# Designing a nanobody against Ruminococcus HcpC

The starting design is a 120-residue nanobody that rests against a largely helical face of HcpC, a putative beta-lactamase from Ruminococcus. All structures here are computed, and the binding labels come from scoring those modelled interfaces rather than from measurement.

Target, possibly one domain of the protein: MSLFDKMKKHQPPEKPNDGEFKSDVNTILHGTSVQNRKEMCELEYMKARRLLKNPTVETVARAKNIMNTLATDFDYLPAVLWMAEFSVNGVKNPEQAAMWYKKAADLGSANGASKIADILMDGRGVTRNPKLAMEYYKIAADNGIASASFALGEYYAKTGNREEAVKAYEKAVKGGYKDAEKKLAKLKKKF

Starting nanobody: QVQLQESGGGLVQAGGSLRLSCAASGSDFTLVYVGWYRQAPGKQRELVAHSLVGIPTDYADSVKGRFTISRDNAKNTVYLQMNSLKPEDTAVYYCNAIVYNPDGVARGYWGQGTQVTVSS

Predicted complex (target, then binder):
Amino acid sequence: MSLFDKMKKHQPPEKPNDGEFKSDVNTILHGTSVQNRKEMCELEYMKARRLLKNPTVETVARAKNIMNTLATDFDYLPAVLWMAEFSVNGVKNPEQAAMWYKKAADLGSANGASKIADILMDGRGVTRNPKLAMEYYKIAADNGIASASFALGEYYAKTGNREEAVKAYEKAVKGGYKDAEKKLAKLKKKF
Amino acid sequence: QVQLQESGGGLVQAGGSLRLSCAASGSDFTLVYVGWYRQAPGKQRELVAHSLVGIPTDYADSVKGRFTISRDNAKNTVYLQMNSLKPEDTAVYYCNAIVYNPDGVARGYWGQGTQVTVSS
């Protein structure tokens, strides 16, 4: 199943939560149509960003709560990516960072796919899984992440898949990843 | 509880460099915001540089291009690399952090400060 197929499974709640004094974010978003839901998520995300530009204990706490709600309850991709970055800065939360980057990838983020691939390759907070990492790198590379094309090239070269390594390095060079130029030149000379 | 300890200050001649460290210690926490502040004699404390999750690093105009903030998450330490130092940079430098503890509550902390003295 592709990342894009997974995005179609997210739906708003059937019944809005209308009777309680809950977070304004939850009440507003659960009571709106799907199109209005996306627009309201964008507005709440920008509110959180403004809070973060004037950081205090209070504004950081409010912004984090908004981001968490948007990422958890509404699958709003920019907030999912923010939560992933937040988790990377956690002392003992490599598993949480992996979870958020996987969610970002499942929502169609090429950057998220590249990040979860790095995590799977290194085994940070998840069991190391280079074969699954390669699937995510392919998705990221196909969507323009030049560093993912380079990572594919490194893997193919290391595992003896010379033709695939050449193709991946060429794609990385085309995408502006200049470190791949020397790798590509060396590999072509061995032909 | 989180504690912040600055180090790396000292006496340096104009044009020289210093690297300040702010080490955060404690049990489980997430370091969300770190700011470097300074206070010269007879002056108010002012922001020098800060780093925040999801927001670009920002610097005071007087230090742009000369100072760089960075982070080593493995050591829970934030650095301020200070290059091309001027006598006007003489001050006590403080780090300030906003963290999340395991209880999910955000809290702010200040270090005790480290003296930087730049001689002509």

Residues are numbered sequentially along each chain, without an antibody numbering scheme.

In the binder's CDR1, D28, F29 and T30 lie along the target stretch from N89 to K92, while V32 and Y33 meet target V60, F86 and P55. CDR2 covers target R49, L52, W82 and E85. From CDR3, I98 rests on target T56, V57 and V60, and Y100 on target K64 and F86.

Each candidate is made from, and compared with, the best design so far, called the template. Substitutions always refer to the binder.

## Around the CDR loops

What happens when CDR3 takes Y100Q, V105S and R107S together?

Prediction: The candidate is expected to be a much weaker binder. Y100 lay against target K64 and F86, R107 only grazed target V57, and V105 had no consistent partner. The new side chains cannot be placed reliably, so the blame cannot be divided.

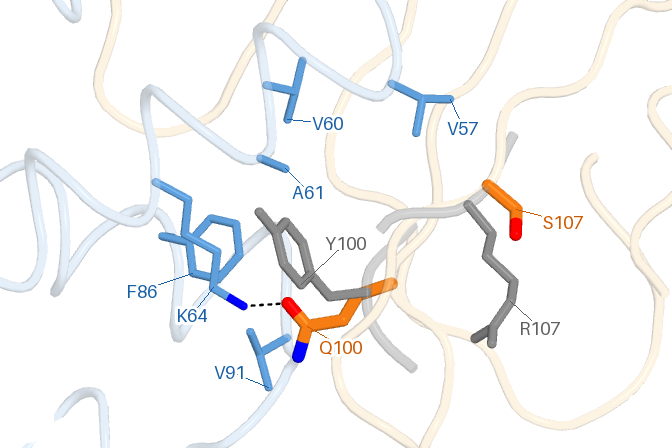
Y100Q and R107S near target V57, K64 and F86, with old side chains in gray, new ones in orange and target residues in blue. Throughout, dashed lines are the polar contacts of just the one model drawn; the discussion ignores those that don't recur across predictions.

How about L31N in CDR1, with L52Y and V53L in CDR2?

Prediction: The modelled interaction gets far weaker, with no dependable pose. Binder L31 only brushed target N89, but binder L52 met the target's own L52, and V53 nestled among target W82, E85, F86 and N89. Larger CDR2 side chains may crowd this surface, though neither is tested alone.

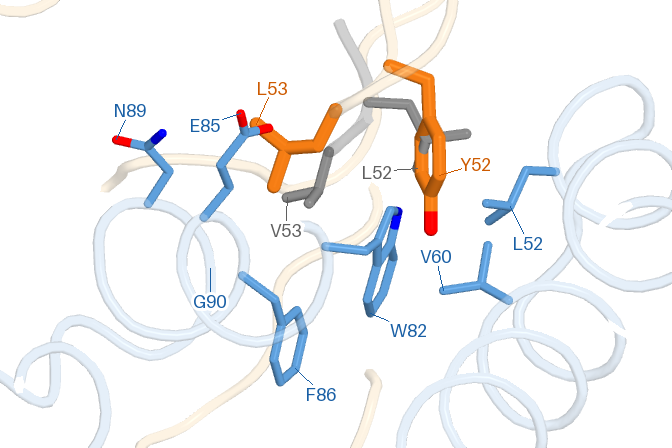
V53L and L52Y beside target L52, W82, E85 and F86.

What does V105T in CDR3 do by itself?

Prediction: It scores far below the template and yields no trustworthy pose. Threonine is about valine's size, and V105 had no lasting contact with the target, so contacts do not explain the result.

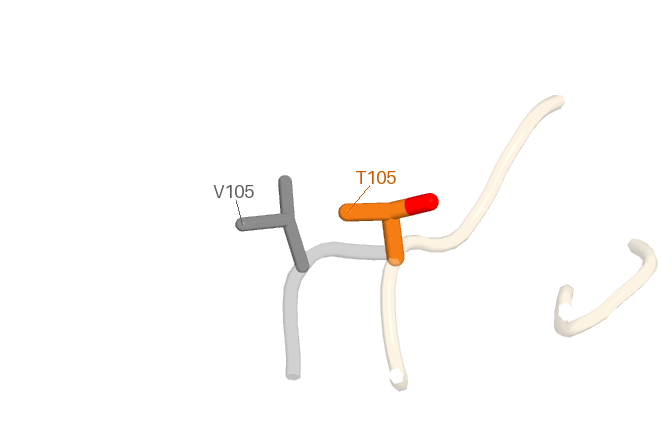
V105T, with no target residue near enough to be drawn.

## CDR1 and CDR2 against the helices

What follows from V32I in CDR1?

Prediction: This is predicted to impair binding severely. V32 sat against target V60 and F86, and with isoleucine the complex no longer settles convincingly. The extra carbon may not fit this hydrophobic spot.

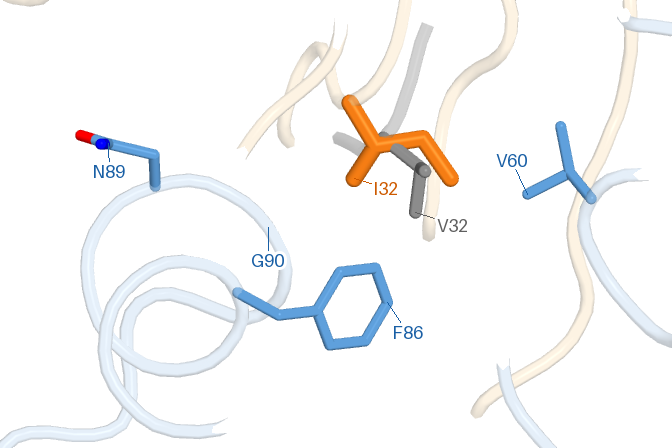
V32I next to target V60 and F86.

And Y33L, one position further along CDR1?

Prediction: A much weaker binder is expected, with an uncertain pose. Y33 rested on target P55. Aromatic rings often stack well on proline, and leucine lacks that flat face.

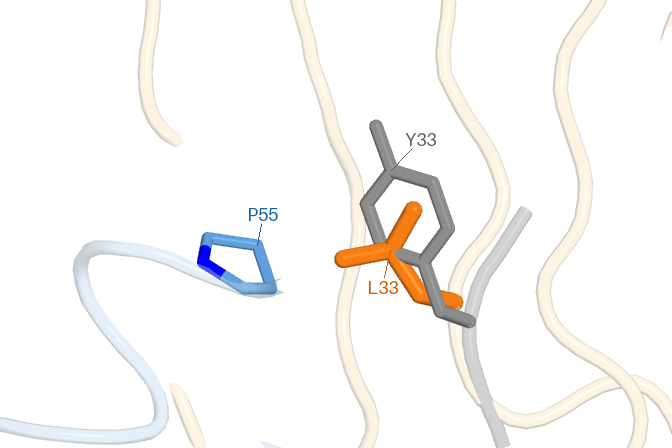
Y33L beside target P55.

How does D28S in CDR1 fare with G54N and I55V in CDR2?

Prediction: The candidate scores below the template and cannot be positioned with confidence. D28 touched target K92, the G54 backbone hydrogen-bonded to target R49 and E85, and I55 leaned on target L52. Removing a charge near the lysine, disturbing the turn or shortening a hydrophobic contact could each contribute.

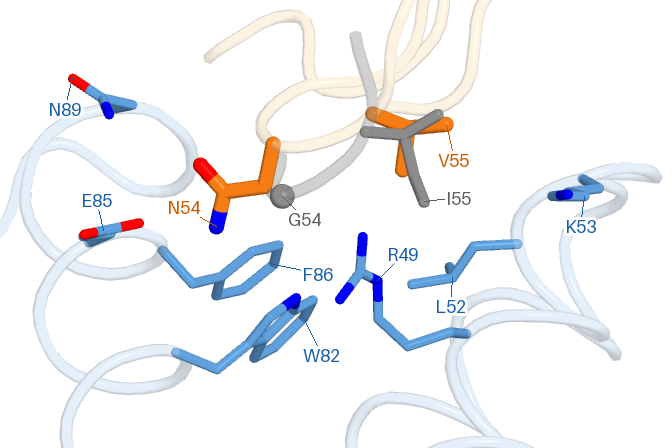
G54N and I55V near target R49, L52, W82 and E85.

What is the effect of Y33F in CDR1?

Prediction: It is predicted to weaken binding, though less than leucine does. Phenylalanine keeps the ring that faced target P55, yet no reliable pose emerges. The ring and the hydroxyl may both matter, although the contacts show no role for the hydroxyl.

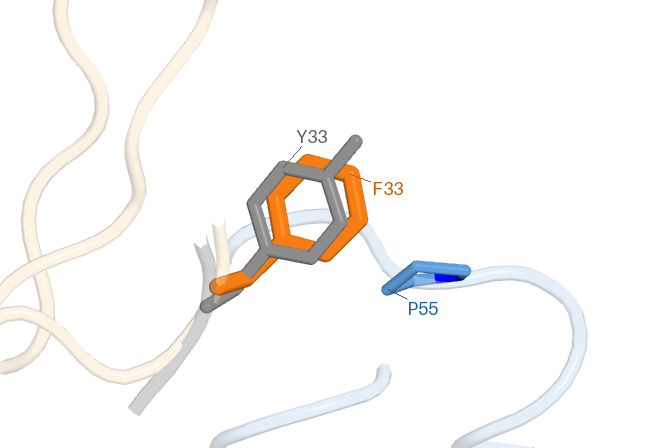
Y33F beside target P55.

What about I55T alone in CDR2?

Prediction: The modelled interaction gets weaker, and the placement is unclear. I55 covered target L52, and a shorter, polar threonine is probably a poorer partner for that leucine.

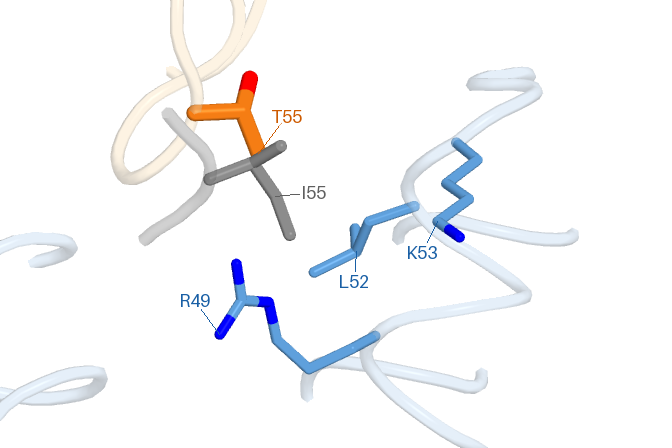
I55T near target R49, L52 and K53.

Suppose each loop changes, through T30S, I55E and Y100Q?

Prediction: The combination is expected to be a weaker binder, without a credible pose. T30 met target F86, N89 and G90, and Y100 met target K64 and F86. Glutamate puts a charge where I55 faced target L52, a plausible but unisolated cause.

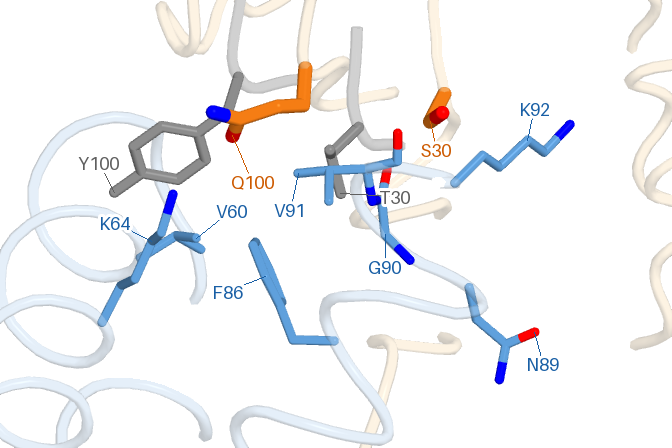
T30S and Y100Q near target K64, F86, N89 and G90.

What comes of L31I in CDR1, with G54P and I55M in CDR2?

Prediction: This candidate scores above the template and takes its place. P54 packs against target W82 and E85, where glycine offered backbone hydrogen bonds. M55 keeps target L52 and also reaches R49, while I31, like the leucine before it, only skims target N89.

Elsewhere, binder F29 loses target V91, including a backbone hydrogen bond, and T30 trades target F86 for K92. Binder V32 gains target G90, and Y100 gains target V91. Proline may stiffen the turn while flexible methionine covers more surface, but the three substitutions share the credit.

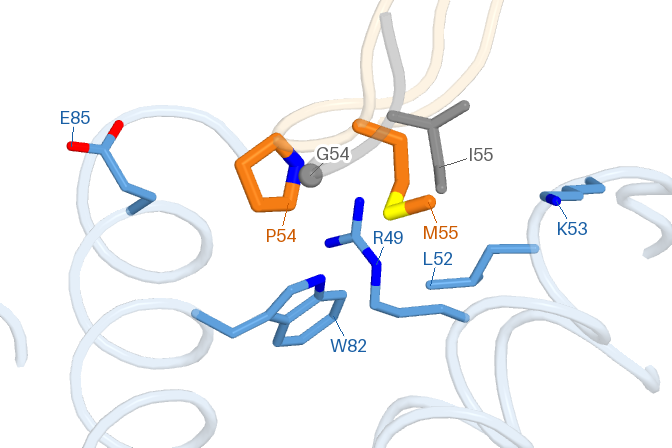
G54P and I55M with target R49, L52, W82 and E85.

## CDR3 and the edges of the site

How do Y33H in CDR1 and I98V and Y100F in CDR3 perform together?

Prediction: They are predicted to impair binding. H33 stays on target P55. The shorter V98 keeps target V57 but exchanges P55 and T56 for V60, and F100 adds target V60 to F86 and V91. The loss could come from any of them, though it agrees with the earlier preference for tyrosine at binder position 33.

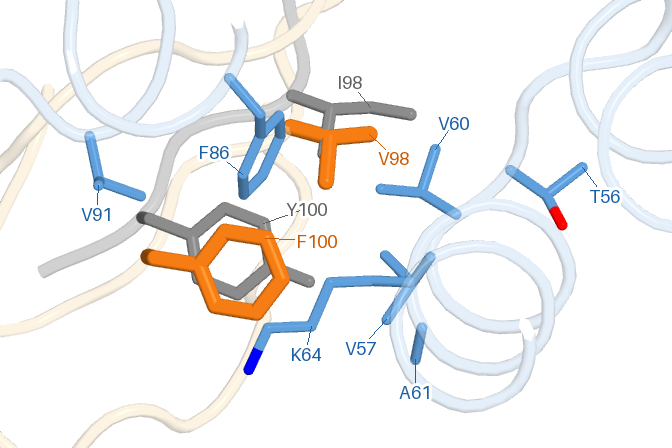
Y100F and I98V near target T56, V57, V60, F86 and V91.

What if the loops take T30H, P56W and A106W?

Prediction: The modelled interaction gets weaker. H30 stays near target G90 and V91 but lacks the hydrogen bond that T30 makes to the G90 backbone in this template. Binder P56 and A106 hardly reached the target, whereas W56 meets target R49 and W82, and W106 spans target V60, A61, K64 and F86.

The nanobody also shifts. Its P54 leaves target W82 and E85 for N89, and M55 swaps target R49 for E85. The bulky rings may gain their contacts at the expense of the existing fit.

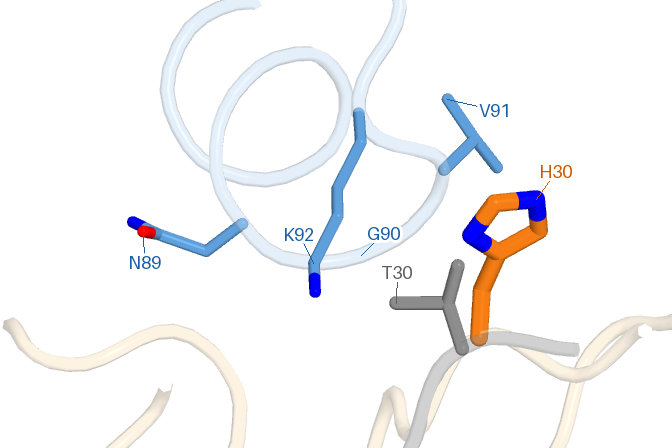
T30H beside target N89, G90, V91 and K92.

What does Y100Q in CDR3 do on its own?

Prediction: It scores below the template. Q100 forms a hydrogen bond to target K64 but gives up tyrosine's packing on target F86 and V91. In this setting, the bond apparently does not repay the lost hydrophobic contact.

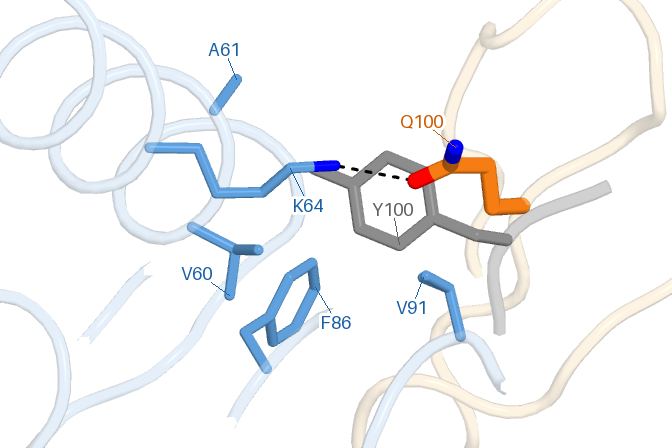
Y100Q among target K64, F86 and V91.

And V53I in CDR2?

Prediction: The modelled interaction is essentially unchanged, and the template stays. V53 now rests on target N89, and isoleucine extends that contact to G90. There seems to be room for the added carbon, but little to gain from it.

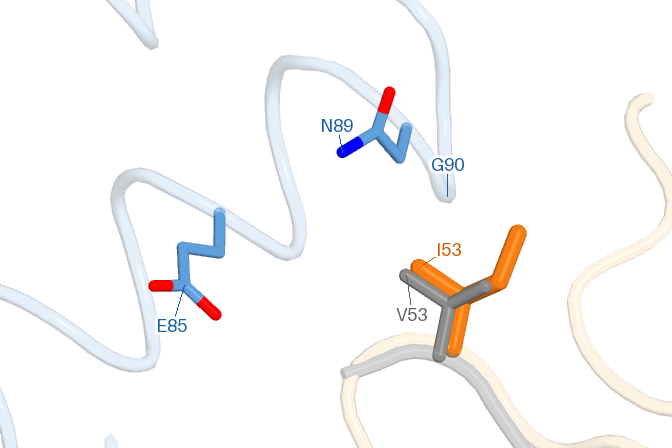
V53I near target E85, N89 and G90.

## The loops around target V60 and F86

Where do P54L in CDR2 and Y100W and A106Y in CDR3 lead?

Prediction: A weaker binder is expected. L54 adds target F86 to proline's W82 and E85, and Y106 reaches target V60, A61 and K64. However, W100 keeps only target V91, losing F86. Binder V53 picks up target F86 and G90, while M55 exchanges target R49 for K53. The larger side chains may again disturb the fit, but none is isolated.

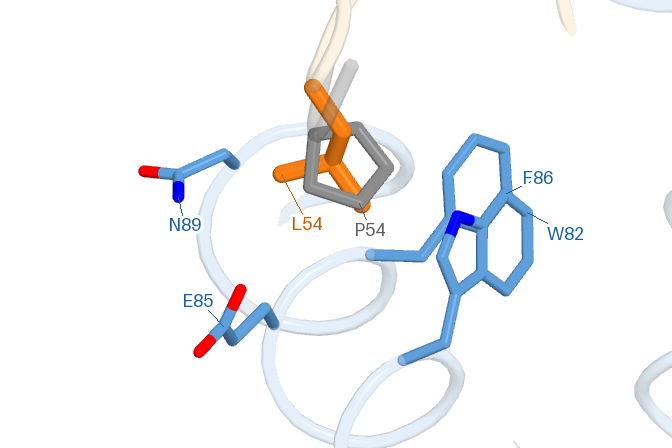
P54L beside target W82, E85 and F86.

What happens with A106L alone in CDR3?

Prediction: It is predicted to strengthen binding, and this candidate becomes the template. Alanine only grazed target V57, whereas leucine settles on target V60 and A61. Filling that small hydrophobic patch likely explains the gain. Tryptophan and tyrosine reached it too, but they are bulkier and came with other substitutions.

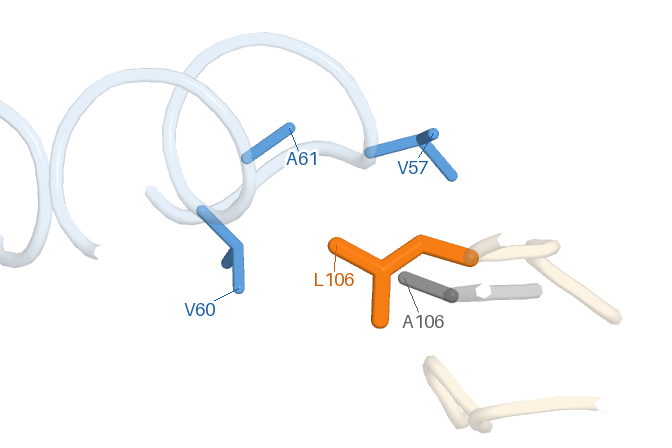
A106L next to target V57, V60 and A61.

How does T30S in CDR1 combine with Y100Q and P102S in CDR3?

Prediction: The modelled interaction gets stronger, and all three carry into the new template. S30 keeps threonine's contact with target V91 and adds a hydrogen bond to its backbone. Q100 loses target F86 but bonds to K64, this time retaining V91. S102, like the proline it replaces, has no regular partner on the target.

Y100Q scored lower alone, and also alongside T30S and I55E, so context seems to matter. L106 may help anchor CDR3, or S102 may let the loop adjust, but no candidate separates these possibilities.

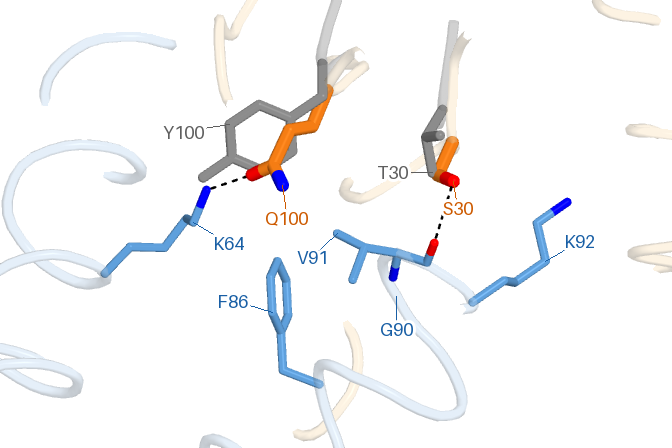
T30S and Y100Q with target K64, G90, V91 and K92.

What about V53Q and M55F in CDR2, with G108F in CDR3?

Prediction: The candidate scores far below the template, and no convincing pose is found. V53 lay on target N89, M55 on target R49 and L52, and G108 only just reached target V57. Each replacement is bulkier, so crowding is plausible, as is strain from losing a flexible glycine.

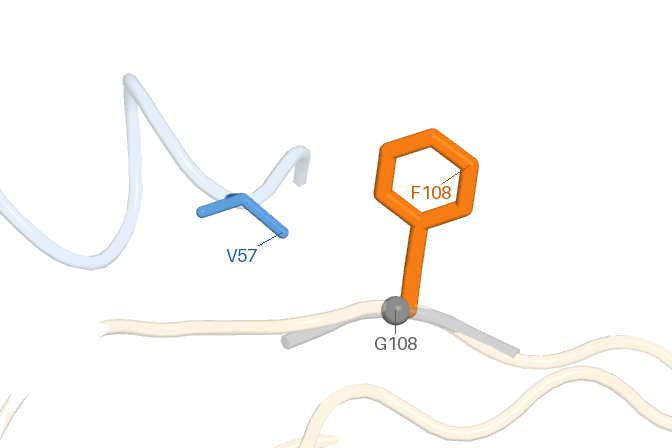
G108F near target V57, with the candidate overlaid on the earlier design's pose.

## What HcpC wants from a binder

The best design overall carries T30S, L31I, G54P, I55M, Y100Q, P102S and A106L. It is expected to be a much stronger binder than the starting design, although its predicted interface is only moderately confident.

Final nanobody: QVQLQESGGGLVQAGGSLRLSCAASGSDFSIVYVGWYRQAPGKQRELVAHSLVPMPTDYADSVKGRFTISRDNAKNTVYLQMNSLKPEDTAVYYCNAIVQNSDGVLRGYWGQGTQVTVSS

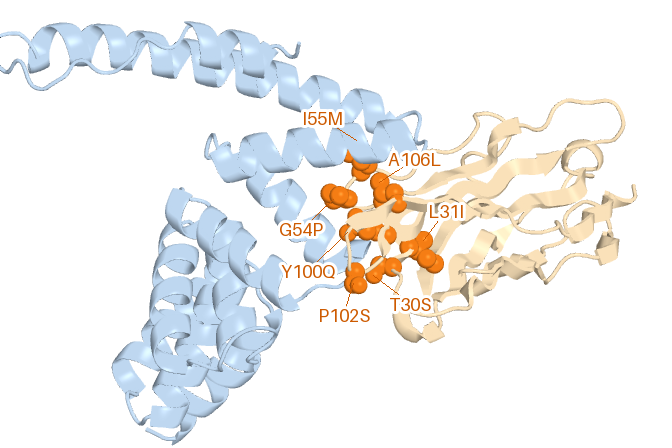
The final complex, with the target in pale blue, the binder in pale orange and side chains that differ from the start as orange spheres.

The predictions favor closely fitted, mostly hydrophobic contacts. In CDR1, that means valine at 32 against target F86 and tyrosine at 33 on target P55. In CDR2, they favor keeping H50 and L52 around target P55, with valine or isoleucine at 53 beside target N89. Binder P54 on target W82, E85 and F86 and M55 on target R49 and L52 are supported together with I31. In CDR3, I98 covers target T56 and V57, while leucine at 106 on target V60 and A61 is the only improvement traced to a single substitution.

Polar contacts suit the edges, with binder S30 bonding to the target V91 backbone and Q100 to target K64, but only in the final combination.

The predictions argue against enlarging binder V32, replacing Y33, putting a polar side chain at 55 or adding several bulky residues at once. They also disfavor V105T, a reminder that a position away from the target is not necessarily free to change.